The starting design was a helical minibinder of 74 residues, modelled against a zinc finger DksA/TraR C4-type domain-containing protein from Bacteroidota.

Target sequence: MDNQEVIDKIRAEIEKTEAQIIHYRELTKPISPENAIGRVSRMDAINNKSINESALRQAEQKFKSLKKVFEKAGSEDFGICVRCKKPIPVGRLMIRPESLLCVNCAQ

Starting binder sequence: SIIEHFKEYLDETLEELEKKANKKNKKKVKKMKKIFDDRFKQLEKLPPEEAEALMKAMAPALDDLARIIANQNQ

The predicted pose of the binder on its target:
Amino acid sequence: MDNQEVIDKIRAEIEKTEAQIIHYRELTKPISPENAIGRVSRMDAINNKSINESALRQAEQKFKSLKKVFEKAGSEDFGICVRCKKPIPVGRLMIRPESLLCVNCAQ
Amino acid sequence: SIIEHFKEYLDETLEELEKKANKKNKKKVKKMKKIFDDRFKQLEKLPPEEAEALMKAMAPALDDLARIIANQNQ
């Protein structure tokens, strides 16, 4: 297995996720009364804020998981399921780089 | 290539899941195999970024099937 390709994928995904966190933090700033143009416009802003807060939490969790995986880069246990200690298939590592678990243990 | 690795991962996982599956869930695995075969035909026609997005969308379905089979005797 070429660990460098997976590590490069993880690094790229970290950068992408960090950018997403910055974006969602901007979209979830408190809604000021001065920014509300009308009751419908304010209600739309409140609804969008809730959606974006959920997206922010998901991105932050993914970022934490990616950082944990990245900390294992270069170690003997990189790409190894932390629960069952079996290798995680390369196809899973590339598509779900934030996962520390094989598909069976992730259940 | 990433597509080839992902196809190998799906094929091997679906084969293992089919062996573990009870009678009802074997039908679900076979249906998923057919769906994934169709999706791989689409992947071959997509630009790399869109192909990766489709593969990322396919992965949760496999995880869900694995969960169903893990809990099938509950």

The binder met the target with its first and third helices. From helix 1, I2, H5, F6 and Y9 covered the target's stretch from P89 to I95, which is largely helical and nonpolar. From helix 3, M55 and K56 also lay against the target's I95, A59 against R96, and A66 and R67 against Q107. Salt bridges joined the binder's E52 to the target's K9, K56 to E13, and D63 to R92 and R96.

All structures and effects described here came from a prediction model rather than measurement, and real binding may differ. Each trial mutated the binder and was compared with the parent, the best design up to that point.

## Trial 1: K56D

K56D, in helix 3, left predicted binding about the same. The lysine had bridged to the target's E13 and rested against I95, but it also sat near the like charges of K9 and K16. Aspartate gave up both the salt bridge and the repulsion and only grazed I95, which the binder's M55 also stopped contacting. The losses and the relief may have cancelled.

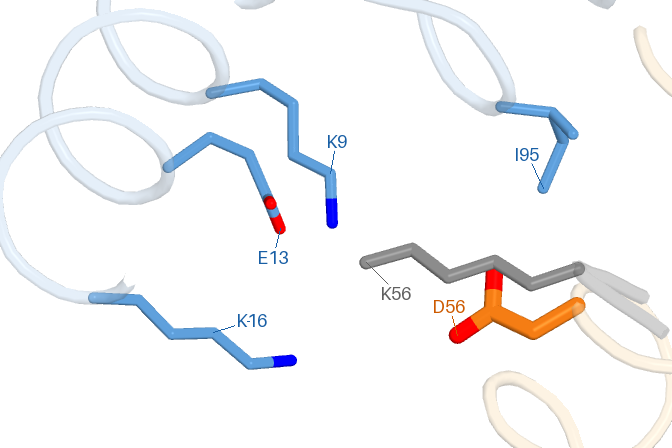
K56D beside the target's K9, E13, K16 and I95, with the old side chain in gray, the new one in orange and target residues in blue. Here and below, any dashes link polar atoms that lie close in one sampled model; only those that persist from model to model count as bonds in the text.

## Trial 2: E16Q

Computed binding held steady with E16Q in helix 1. Glutamate had only brushed the target's N104, and glutamine did the same. Removing the charge while keeping the shape seemed to matter little at so marginal a contact.

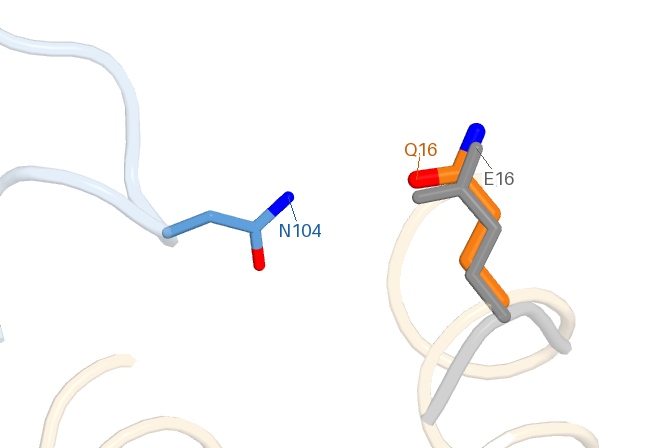
E16Q and the target's N104.

## Trial 3: R67H

R67H came out level with the parent in the prediction. The arginine in helix 3 had leaned on Q107, the last residue of the target sequence, and with histidine the contact became a hydrogen bond involving the backbone. This exchange brought no evident advantage.

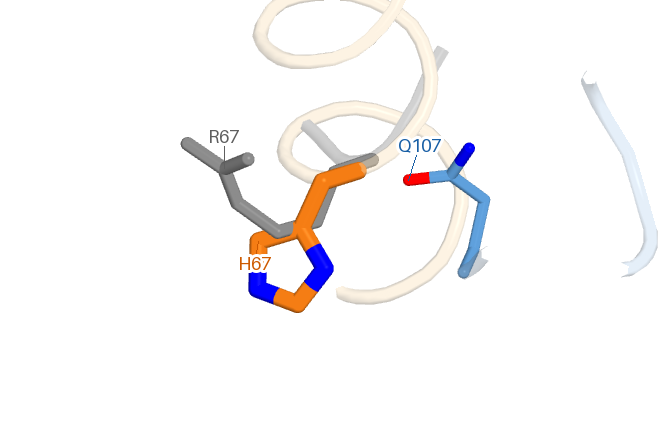
R67H and the target's Q107.

## Trial 4: R67A

The predicted effect of R67A was neutral. Alanine scarcely reached the target's Q107, where arginine had made a fuller contact. Together with the histidine result, this suggested that neither the length nor the charge of this side chain contributed much.

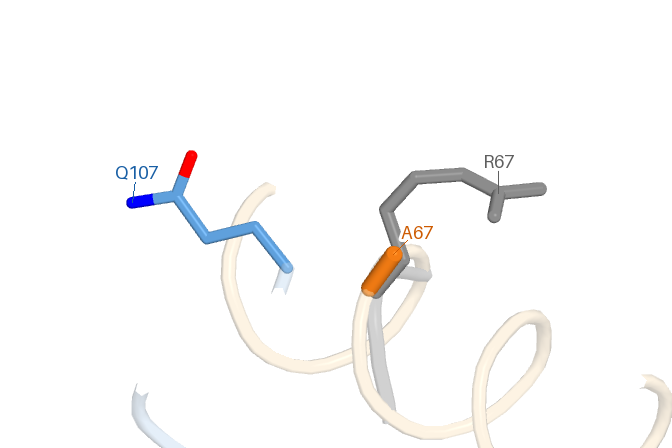
R67A next to the target's Q107.

## Trial 5: I2V

I2V, near the start of helix 1, was not expected to alter affinity appreciably. Isoleucine had spanned the target's M94 and I95, while valine, one carbon smaller, kept only M94. Other binder residues still covered I95, which may explain why the loss was tolerated.

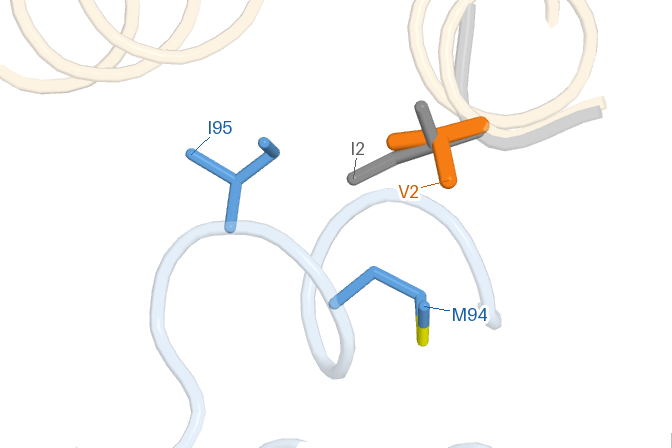
I2V with the target's M94 and I95.

## Trial 6: E52A

With E52A in helix 3, predicted binding was essentially unchanged. The glutamate's salt bridge to the target's K9 disappeared, and alanine made no consistent contact in its place. Ion pairs exposed to water often add little net stability, and this may have been such a pair.

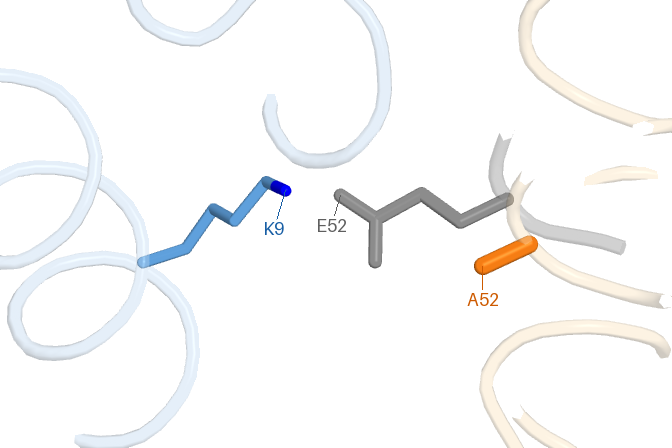
E52A and the target's K9.

## Trial 7: F6T

F6T, in helix 1, came out neither ahead nor behind in the prediction. Threonine still met the target's I95, as the much larger phenylalanine had. Around it, the binder's Y9 and A59 gained contact with I95, while M55 lost it and R67 came away from Q107. This reshuffling may have compensated for the missing ring.

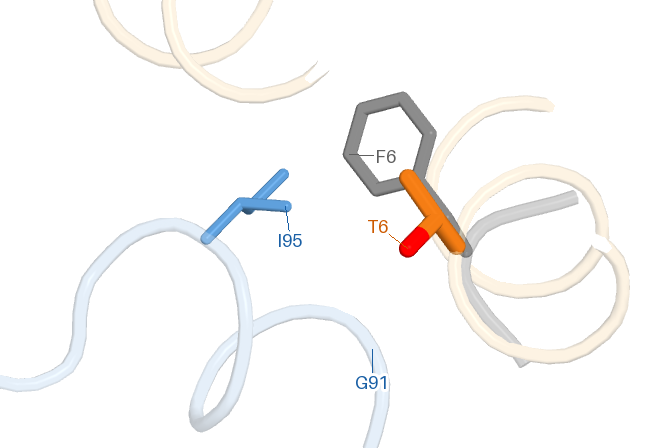
F6T beside the target's G91 and I95.

## Trial 8: E16M

Computed binding hardly moved with E16M. Methionine settled against the target's N104, which glutamate had only skimmed, and the binder's R67 lost its contact with Q107. A nonpolar side chain probably had little to gain from lying against a polar amide.

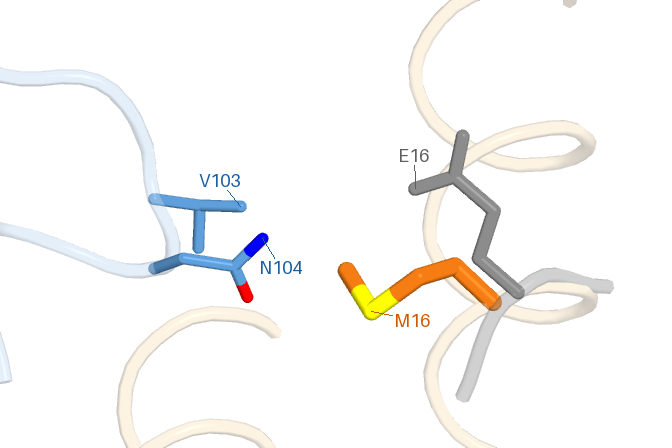
E16M near the target's V103 and N104.

## Trial 9: F6R

F6R was expected to reduce affinity sharply. Phenylalanine had sat against the target's I95, but the arginine variant could not be placed on the target with confidence, so its contacts were unknown. Since threonine had been tolerated, losing the ring was an unlikely explanation by itself. More plausibly, a long, positively charged side chain suited neither the nonpolar I95 nor the target arginines nearby.

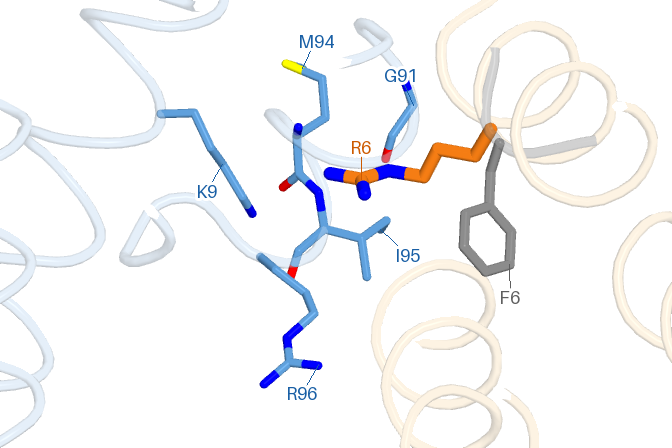
F6R, with the variant laid onto the parent's pose, among the target's K9, G91, M94, I95 and R96.

## Trial 10: K20R

K20R, in helix 1, made no real difference to predicted binding. Lysine had made only glancing contact with the target's N104, whereas arginine formed a hydrogen bond to it. As with the mutations at binder position 16, the way N104 was engaged seemed unimportant, perhaps because water could satisfy its amide equally well.

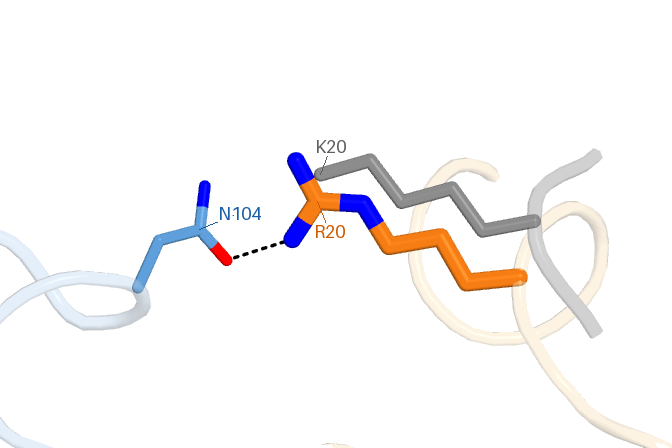
K20R and the target's N104.

## Trial 11: F6Y

The prediction put F6Y on a par with the parent. Tyrosine preserved phenylalanine's contact with the target's I95 and extended to G91 as well. Position 6 had now accepted both a small and a large uncharged side chain bearing a hydroxyl, which pointed to charge as the likelier problem with arginine.

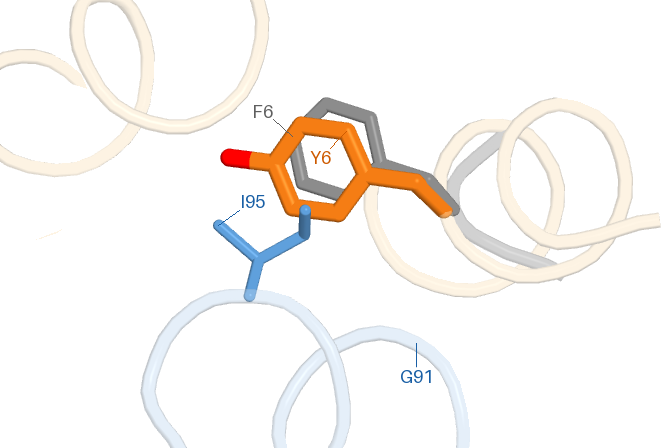
F6Y with the target's G91 and I95.

## Trial 12: E16D

For E16D, the predicted effect was negligible. The shorter aspartate stayed just in touch with the target's N104, as glutamate had. Acidic, neutral polar and nonpolar residues had all fared alike here, as would be expected at the fringe of an interface. With no mutation yet retained, the starting design was still the parent.

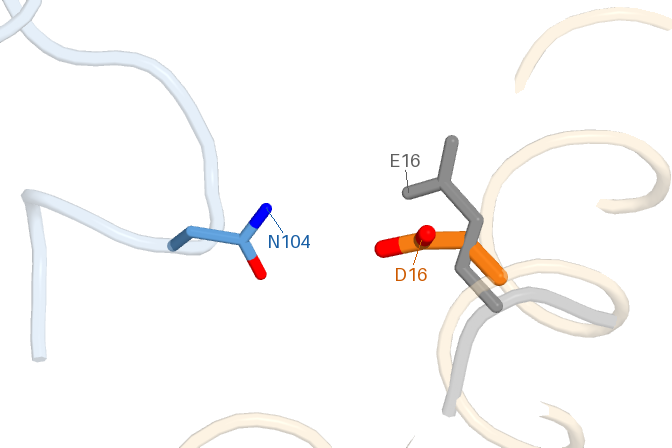
E16D beside the target's N104.

## Trial 13: P60S

Predicted binding was stronger with P60S, in helix 3. Proline had made no lasting contact with the target, and serine touched R96 only lightly. Elsewhere, the binder's K56 came near the like charge of the target's K62, and R67 lost its contact with Q107.

These contacts did not readily explain the gain. Proline lacks the backbone NH needed for regular helical hydrogen bonding, so replacing it may have helped helix 3 sit better, close to where the binder's D63 met the target's arginines. P60S was carried forward into the new parent.

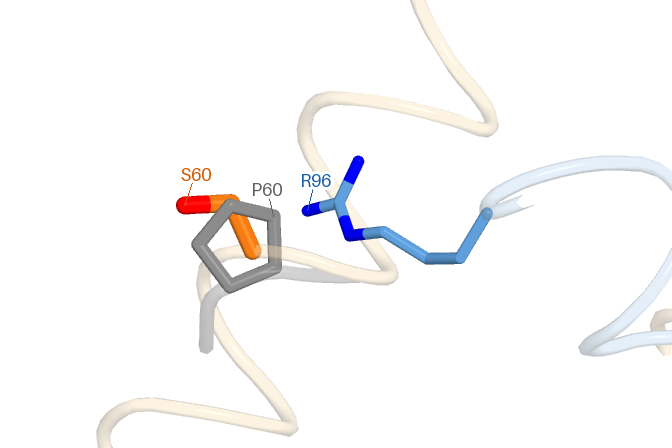
P60S and the target's R96.

## Trial 14: Y9L

Computed binding went down steeply when Y9L was made in helix 1 of the P60S parent. Tyrosine had lain across the target's P89, G91 and R92 and formed a hydrogen bond to R92. Leucine reached the same residues but lost that bond, and a new backbone hydrogen bond between the binder's R67 and the target's Q107 did not make up the difference.

Nonpolar contact alone appeared insufficient here. The hydrogen bond may have been decisive, or the flat ring, a shape that fits well against proline and glycine. Leucine removed both, so their roles could not be separated. The mutation was dropped.

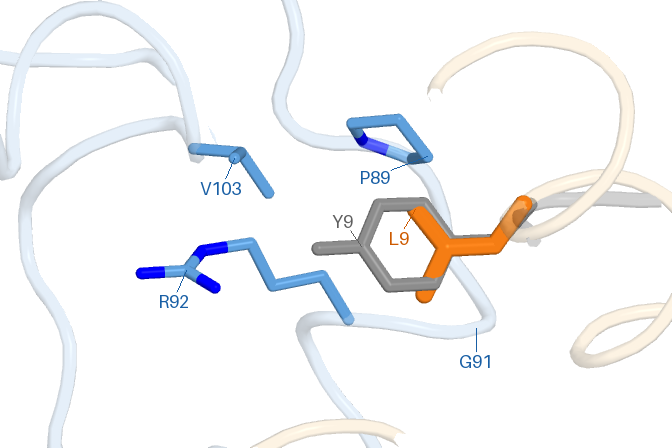
Y9L among the target's P89, G91, R92 and V103.

## Trial 15: H5A

H5A, in helix 1, came out ahead of the P60S parent in the prediction. Histidine had pressed against the target's M1 and V90, while alanine made only faint contact with M1, V90 and G91. The gain therefore came with less contact at this position. The bulky, polar imidazole may have been a poor match for these nonpolar neighbours, and alanine's strong preference for helices may also have helped. H5A was kept, making H5A/P60S the parent.

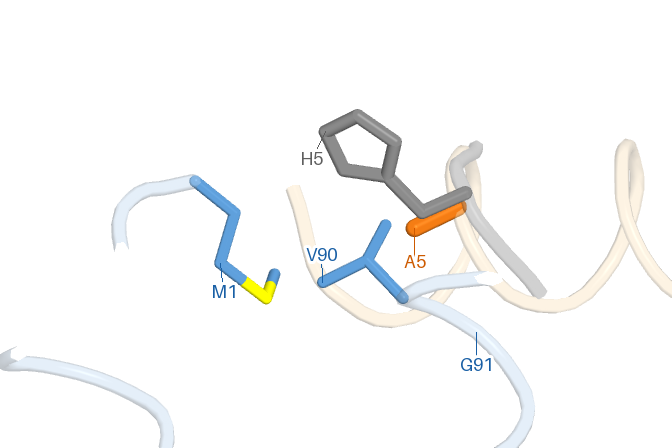
H5A with the target's M1, V90 and G91.

## Trial 16: A59V

A59V, in helix 3, left computed binding close to that of the H5A/P60S parent. Alanine had been only loosely in contact with the target's I95 and R96, and valine fitted more closely against both. Any benefit may have been offset by the cost of placing a beta-branched residue in a helix. The mutation was not retained.

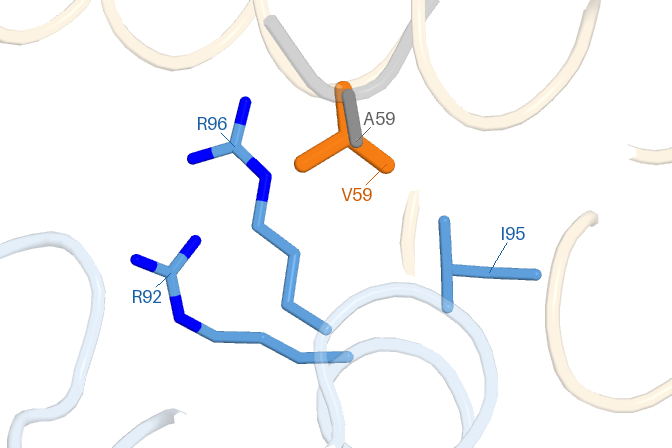
A59V beside the target's R92, I95 and R96.

## The final design

The best design overall was H5A/P60S, whose predicted binding was much stronger than that of the starting design.

Final binder sequence: SIIEAFKEYLDETLEELEKKANKKNKKKVKKMKKIFDDRFKQLEKLPPEEAEALMKAMASALDDLARIIANQNQ

Its interface was modelled with confidence. The binder's I2, F6, M55 and K56 gathered around the target's I95, and Y9 kept its place over P89, G91 and R92, including the hydrogen bond. S60 now formed a hydrogen bond to R96, alongside the salt bridges from D63 to R92 and R96. The binder's E52 and K56 kept their salt bridges, though both also lay near like charges, and A66 and R67 met the target's Q107.

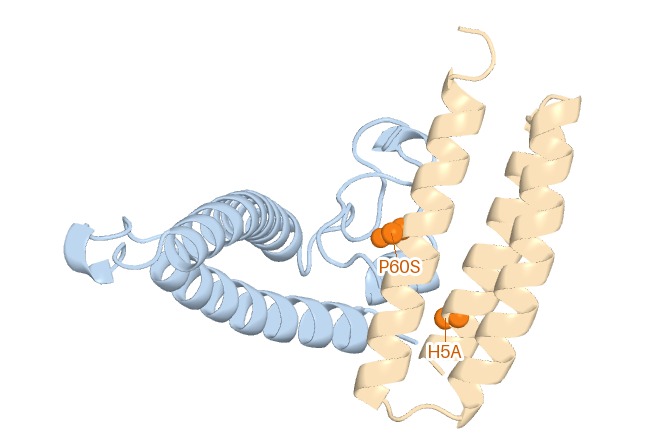
The whole final complex, with the target in pale blue, the binder in pale orange and the side chains changed by H5A/P60S as orange spheres.

## What the target wants from a binder

The predictions favor an interface centred on the target's P89 to R96. At binder position 9 they favor tyrosine, with its ring over P89 and G91 and a hydrogen bond to R92. Position 6 should offer I95 an uncharged side chain: phenylalanine, tyrosine and threonine fared alike. Isoleucine or valine serves at position 2, against M94. Alanine is preferred to histidine at position 5, beside the target's V90, and serine to proline at position 60, beside R96. The binder's D63 complements the charges of R92 and R96, and M55 adds nonpolar cover for I95, but neither was mutated, so their importance is inferred from contacts alone.

The substitutions to avoid, according to the predictions, are arginine at position 6 and leucine at position 9. Binder positions 16, 20, 52, 56, 59 and 67 tolerated the changes tried, and closer contact with the target's N104 or a different contact with Q107 brought no computed gain. Overall, the predictions favor preserving Y9 and the uncharged contact with I95, with small side chains at positions 5 and 60 and no proline interrupting that part of helix 3.